A two-helix minibinder for the UPF0102 protein CPT85_09240

A phenylalanine sits on a helix of the bacterial UPF0102 protein CPT85_09240, with leucines nearby and a lysine next door. The surface around this ring is the target for a series of variants of a 70-residue minibinder. Nothing here is measured at the bench: every structure and every outcome comes from a computational prediction.

Target sequence: MPSNHANKITGRLGEDIACNFLEKLGYKILAKNYRYSRFAEIDIVAKDKDTIVFTEVKTRYGTNFGHPFEAVNHKKLLNIFKAGLYYLQNNKEYYKRYRIDIVSVILNAQNTTQDIEPVIEHLKDVSLN

Starting binder: ETPFEAGERFFADYGSRLRALLRRFREAGGGPLTPEQRAEFRQFMREFVPAFREFMQEMMQRAQEEAGAQ

Modelled complex:
């Protein structure tokens, strides 16, 4: 079997970096790894003023920053959308606006220390690719 | 219809239209997209983005309001 431990460490690191990035922008973190179903999950639920932000985190290694249309396929976007509906139905706080964001965290694959600054790309209010 | 069901239909319609577009590209040759094909794809996306944003706002607002009415 492939190593799930290395993949889990990378994913948690990327999500922690994304959370810190969003907090520095002034967002409030409301939930992490919010799940509606096995396939419908939101990595980070955050609040930017009166907007609830459903955030997908992508973590990568190397210098490939990706094409703008590599953000999220339509099936993943539908699943985030459904998990967002479920969140709103099960949480009583009122939000005026609703948004889906992508935070891409790019790590240097040749460096195992945590003192190298990751490259962060924040795509606000995403569309399908 | 629920917001969940509306979402399924919205994305099914998008997927159907996208597949039809890509099929036409394949039937025309199947290589890298020509400038005309890239322009057509860009126009498709230009029309979709505001439609999705508006749809999402409406469905999320409706789900929130329906939960509060209970």
């Amino acid at each position: 079997m492939p190593s799930n431990h290395a993949n889990k460490i990378t994913g948690r690191l990327g999500e922690d970096i994304a959370c810190n990035f969003l907090e520095k922008l002034g967002y409030k973190i409301l939930a992490k790894n919010y799940r509606y179903s096995r396939f419908a999950e939101i990595d980070i639920v955050a609040k930017d003023k009166d907007t609830i932000v459903f955030t997908e985190v992508k973590t990568r290694y190397g210098t490939n920053f990706g094409h703008p249309f590599e953000a999220v396929n339509h099936k993943k976007l539908l699943n985030i959308f459904k998990a967002g509906l479920y969140y709103l139905q099960n949480n009583k706080e009122y939000y005026k606006r609703y948004r889906i964001d992508i935070v891409s965290v790019i790590l240097n694959a040749q460096n195992t220390t945590q003192d190298i600054e990751p490259v962060i790309e924040h795509l606000k209010d995403v569309s399908l690719n | 219809e629920t917001p969940f069901e509306a979402g399924e239909r919205f994305f099914a319609d998008y997927g159907s239209r996208l597949r039809a577009l890509l099929r036409r590209f394949r039937e025309a040759g199947g290589g890298p997209l020509t400038p005309e094909q890239r322009a057509e794809f860009r126009q498709f996306m230009r029309e979709f983005v505001p439609a999705f944003r508006e749809f999402m706002q409406e469905m999320m607002q409706r789900a929130q309001e329906e939960a509060g009415a209970q």

Each round alters the best design so far, called the reference, and is judged against it. Changes always name binder residues.

What does F4E, near the start of helix 1, do to the complex?

Prediction: Modelled binding is sharply reduced, and the change is dropped. F4 lies against target residues Y36, K82, L85, Y86 and Q89, whereas the glutamate variant cannot be placed reliably. A charged group is probably a poor substitute for a ring among these largely nonpolar surfaces.

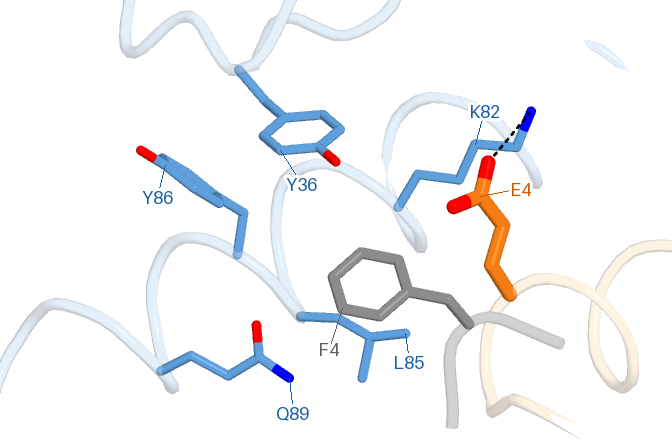
F4E beside target Y36, K82, L85, Y86 and Q89, with the old side chain in gray, the new one in orange and the target's residues in blue. Each close-up shows one of several predicted models, with close polar atoms joined by dashes; the discussion ignores those that don't recur across predictions.

How do F11I and Y14T in helix 1 fare together with M59E in helix 2?

Prediction: The trio underperforms badly in silico and is set aside. In the reference, F11 rests on target H74, L77 and L78, Y14 on target H74, and M59 on target F81. The variant has no dependable binding mode. Smaller side chains or the new charge could be responsible, but their effects cannot be separated.

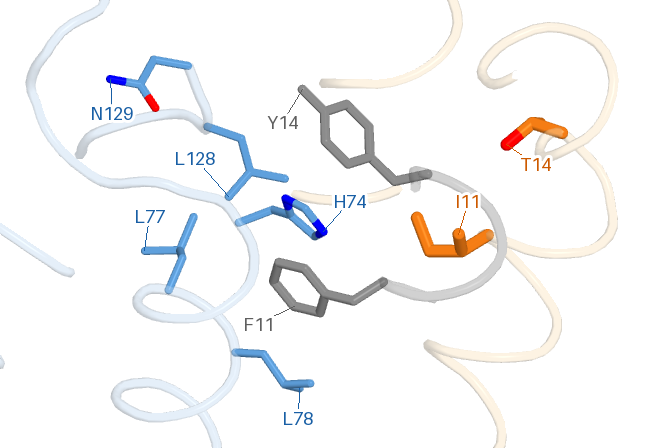
F11I and Y14T laid onto the earlier pose, with target H74, L77, L78, L128 and N129.

What if P3M replaces the proline at the head of helix 1?

Prediction: This is expected to be a much weaker binder, so proline stays. P3 touches target L85, and with methionine the binder's position becomes uncertain. The compact, rigid ring may help start the helix while fitting a space that a long chain does not.

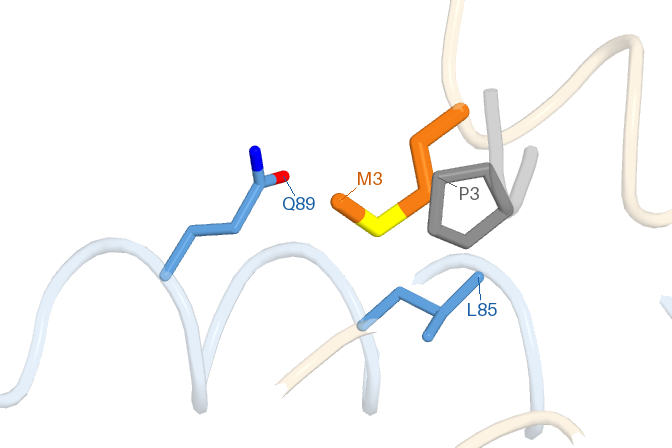
P3M with target L85 and Q89.

Does E8F, trading an acid for a ring in helix 1, make a difference?

Prediction: It is predicted to destabilize the complex severely and is not kept. E8 forms a salt bridge with target K82. Phenylalanine cannot pair with that charge, which may be why no convincing complex emerges.

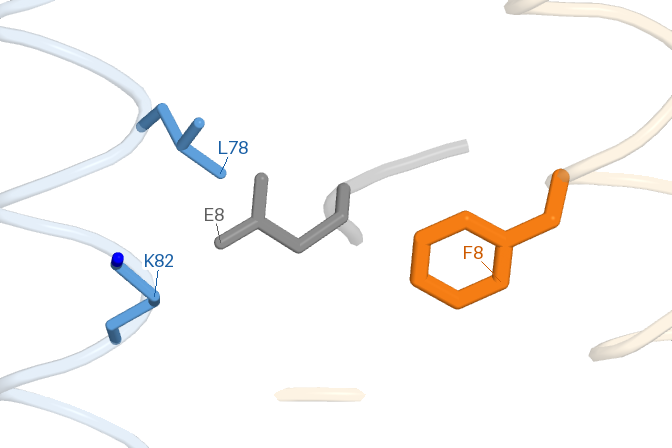
E8F laid onto the earlier pose, with target L78 and K82.

What follows from R53K in helix 2?

Prediction: Computed binding is essentially unchanged, and the reference keeps arginine. R53 leans on target D125, forming a salt bridge and a hydrogen bond to its backbone. Lysine retains only the salt bridge, suggesting that the other contacts add little.

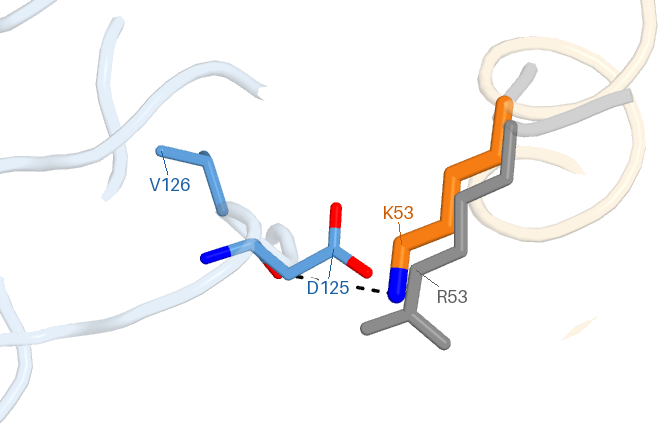
R53K with target D125 and V126.

How does the design respond to L18Q, farther along helix 1?

Prediction: The modelled interface improves, and this variant becomes the reference. L18 has no consistent contact with the target, while Q18 makes a hydrogen bond to target H74. The amide probably helps by offering the histidine a polar partner, which leucine cannot do.

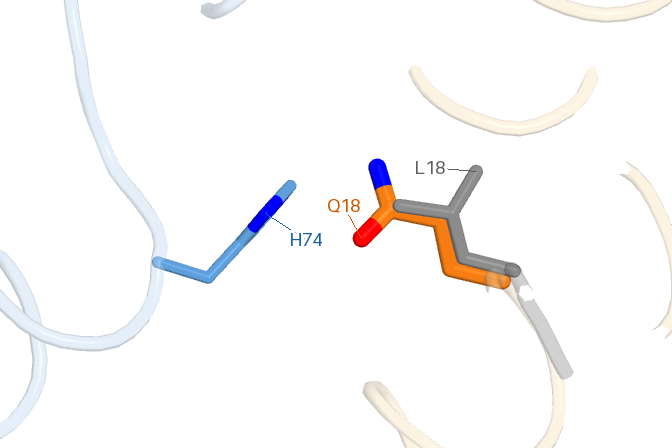
L18Q with target H74.

What happens when M60F puts a ring into helix 2?

Prediction: The variant performs about the same in silico, so methionine remains. Either side chain nestles among target F54, F81, G84, L85, L88 and Y98. Nearby, binder M56 loses contact with target Y98 and R99. This hydrophobic patch seems to accept the ring without rewarding it.

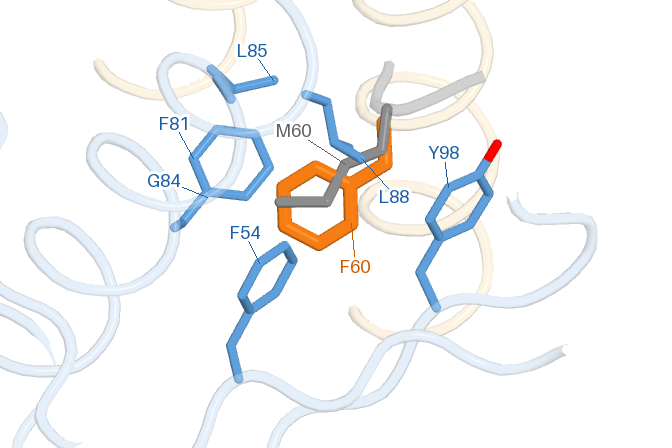
M60F with target F54, F81, G84, L85, L88 and Y98.

Where does the combination of E8D, G15S and Q64R lead?

Prediction: Modelled binding is reduced, and none of the three is kept. In helix 1, D8 preserves the salt bridge to target K82, and position 15 has no lasting target contact either way. In helix 2, Q64 lies against target Y94 and Y98 and hydrogen bonds to Y98 and the Y95 backbone. R64 only grazes those rings, and binder Q61 also loses its contact with target Y98. That makes Q64R the likeliest cause, although it is not tested alone.

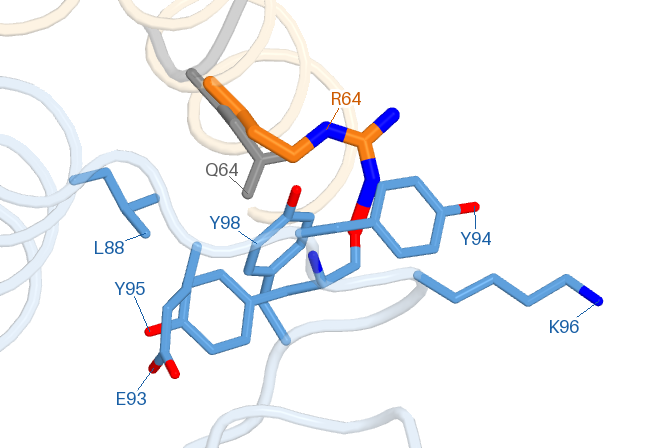
Q64R with target residues including Y94, Y95 and Y98.

And what of E8M, M56I and Q57M together?

Prediction: The modelled interface deteriorates drastically, leaving the reference as it is. Beforehand, E8 pairs with target K82, M56 contacts target F81, Y98, R99 and I100, and Q57 meets target Y98. Afterward, no arrangement is trustworthy. Removing the acid echoes E8F, but the branched isoleucine or the loss of glutamine might also contribute.

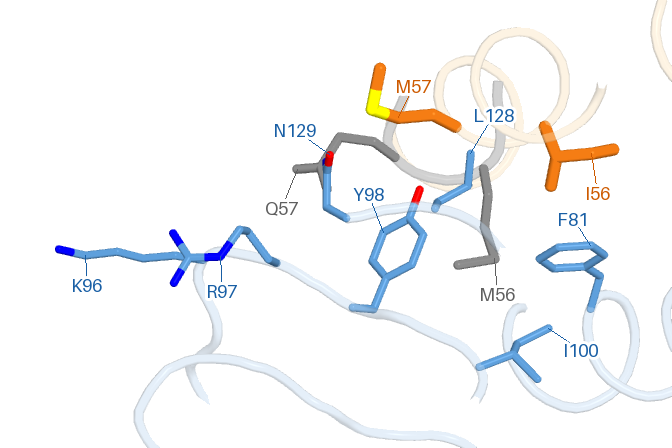
M56I and Q57M with target residues including F81, Y98 and I100.

What is the effect of Y14W, which enlarges a ring in helix 1?

Prediction: The change is predicted to stabilize the complex and joins L18Q in the reference. Y14 sits against target H74, yet W14 only brushes it, so its own contacts do not explain the gain. The benefit may be indirect: binder Q18 now settles against target V72 and H74 and hydrogen bonds to the V72 backbone.

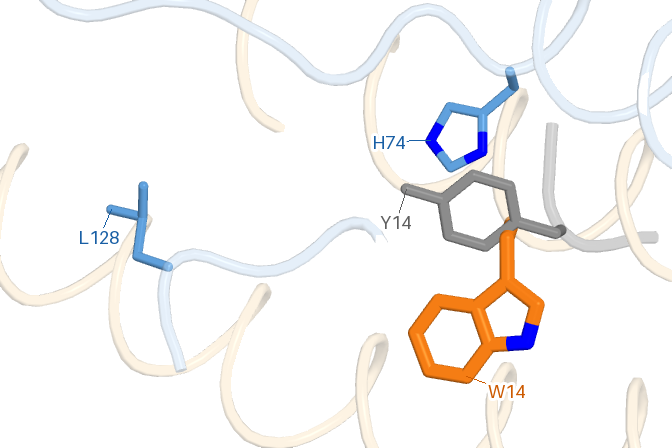
Y14W with target H74 and L128.

How does M56F, in helix 2, compare?

Prediction: Expected binding holds about level, and the reference stands. F56 meets the same target residues as M56, namely F54, F81, Y98, R99 and I100, while binder F4 slips away from target Q89. Either large hydrophobic side chain appears to serve here.

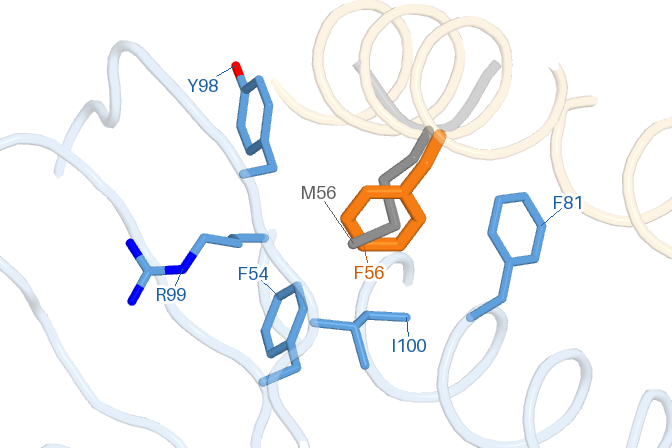
M56F with target F54, F81, Y98, R99 and I100.

What comes of F11P, within helix 1?

Prediction: A far weaker binder is expected, and phenylalanine is retained. F11 spans target H74, L77, L78 and F81, but the proline variant finds no reliable placement. Proline removes the aromatic surface and lacks the backbone hydrogen that a helix uses for bonding, so both packing and fold may suffer.

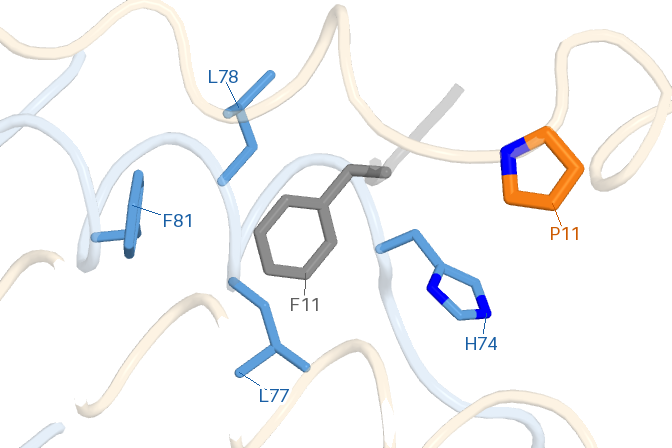
F11P laid onto the earlier pose, with target H74, L77, L78 and F81.

Does Q61H, late in helix 2, shift the balance?

Prediction: The computed result hardly moves, so glutamine stays. Both residues rest against target Y98, and histidine adds a hydrogen bond to it. An extra bond need not bring a net gain, perhaps because it replaces one with water.

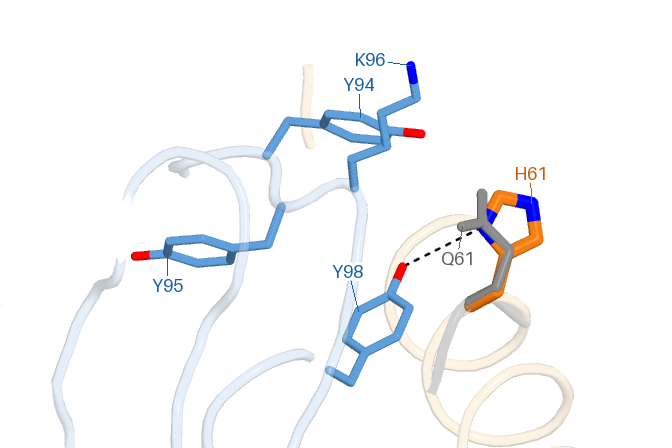
Q61H with target Y94, Y95, K96 and Y98.

What if W14N makes position 14 small and polar?

Prediction: The variant underperforms in silico, and tryptophan is kept. The light touch on target H74 disappears. Binder F11 also loses target F81, and binder F48 loses target V72 and H74. New contacts from binder R19 to target H74 and from binder F4 to target Y86 evidently do not compensate. A bulky ring may help position the surrounding side chains.

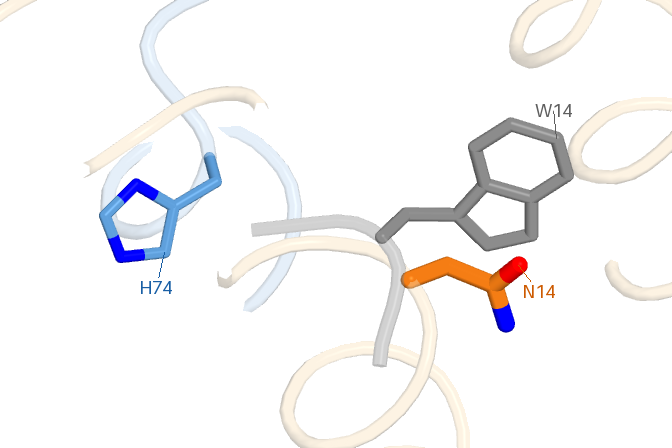
W14N with target H74.

How does G7F in helix 1 combine with F41M and Q64E in helix 2?

Prediction: Together they are predicted to destabilize the complex greatly, and all are discarded. In the reference, G7 skims target L78 and F81, F41 meets target F69, and Q64 hydrogen bonds to target Y98 and the Y95 backbone. The variant's docking is unresolved. Crowding at position 7, a lost ring at 41 and a new charge at 64 are all plausible causes.

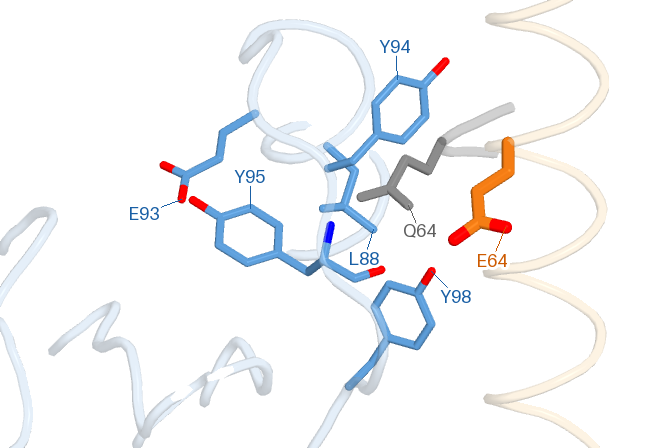
Q64E laid onto the earlier pose, with target L88, E93, Y94, Y95 and Y98.

What do V49R, M56F and G68R, all in helix 2, do as a set?

Prediction: They outperform the reference in silico and are carried forward. V49 scarcely reaches target S127, whereas R49 lies along S127 and N129. G68 has no regular partner, but R68 touches target Y94 and hydrogen bonds to the target's K92 backbone. F56 keeps the methionine's contacts. Elsewhere, binder F52 and R53 gain target S127, R53 gives up its salt bridge to target D125, and binder F11 leaves target H74. Since M56F alone is neutral, the long arginines probably supply the gain, though neither is isolated.

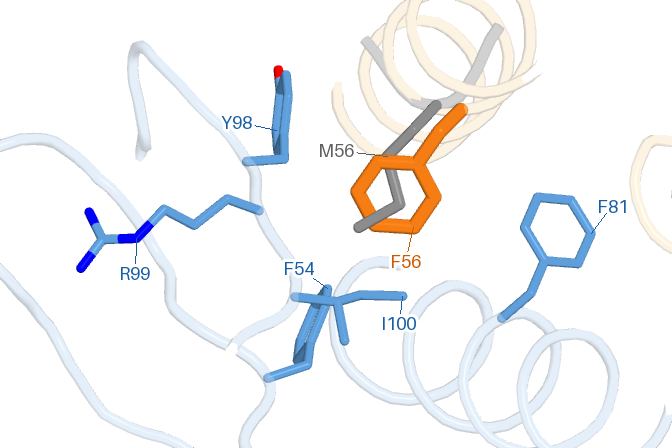
M56F in the combined variant, with target F54, F81, Y98, R99 and I100.

The best design overall carries Y14W, L18Q, V49R, M56F and G68R. Its interface is modelled with confidence, and it is expected to be a much stronger binder than the start.

Final binder: ETPFEAGERFFADWGSRQRALLRRFREAGGGPLTPEQRAEFRQFMREFRPAFREFFQEMMQRAQEEARAQ

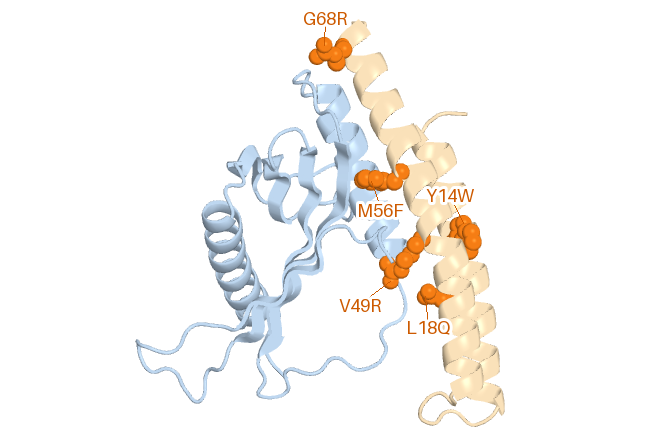
The final complex, with the target in pale blue, the binder in pale orange and the side chains that differ from the start as orange spheres.

The predictions favor a hydrophobic center around target F81, built from binder F11, F55 and M59, with methionine or phenylalanine at 56 and 60. Beside it, they favor binder P3 and an aromatic F4 against target L85. A large ring suits position 14, with tryptophan the best of those tried.

Around that center, the models prefer matched polar groups: an acid at 8 for target K82, glutamine at 18 for target H74 and the V72 backbone, and probably glutamine at 64 for target Y98 and the Y95 backbone. Arginines at 49 and 68, tested only together, appear useful for reaching the target's loops, while 53 tolerates lysine and 61 histidine. The predictions argue against methionine at 3, an acid at 4, a nonpolar residue at 8, proline at 11 and a small polar side chain at 14.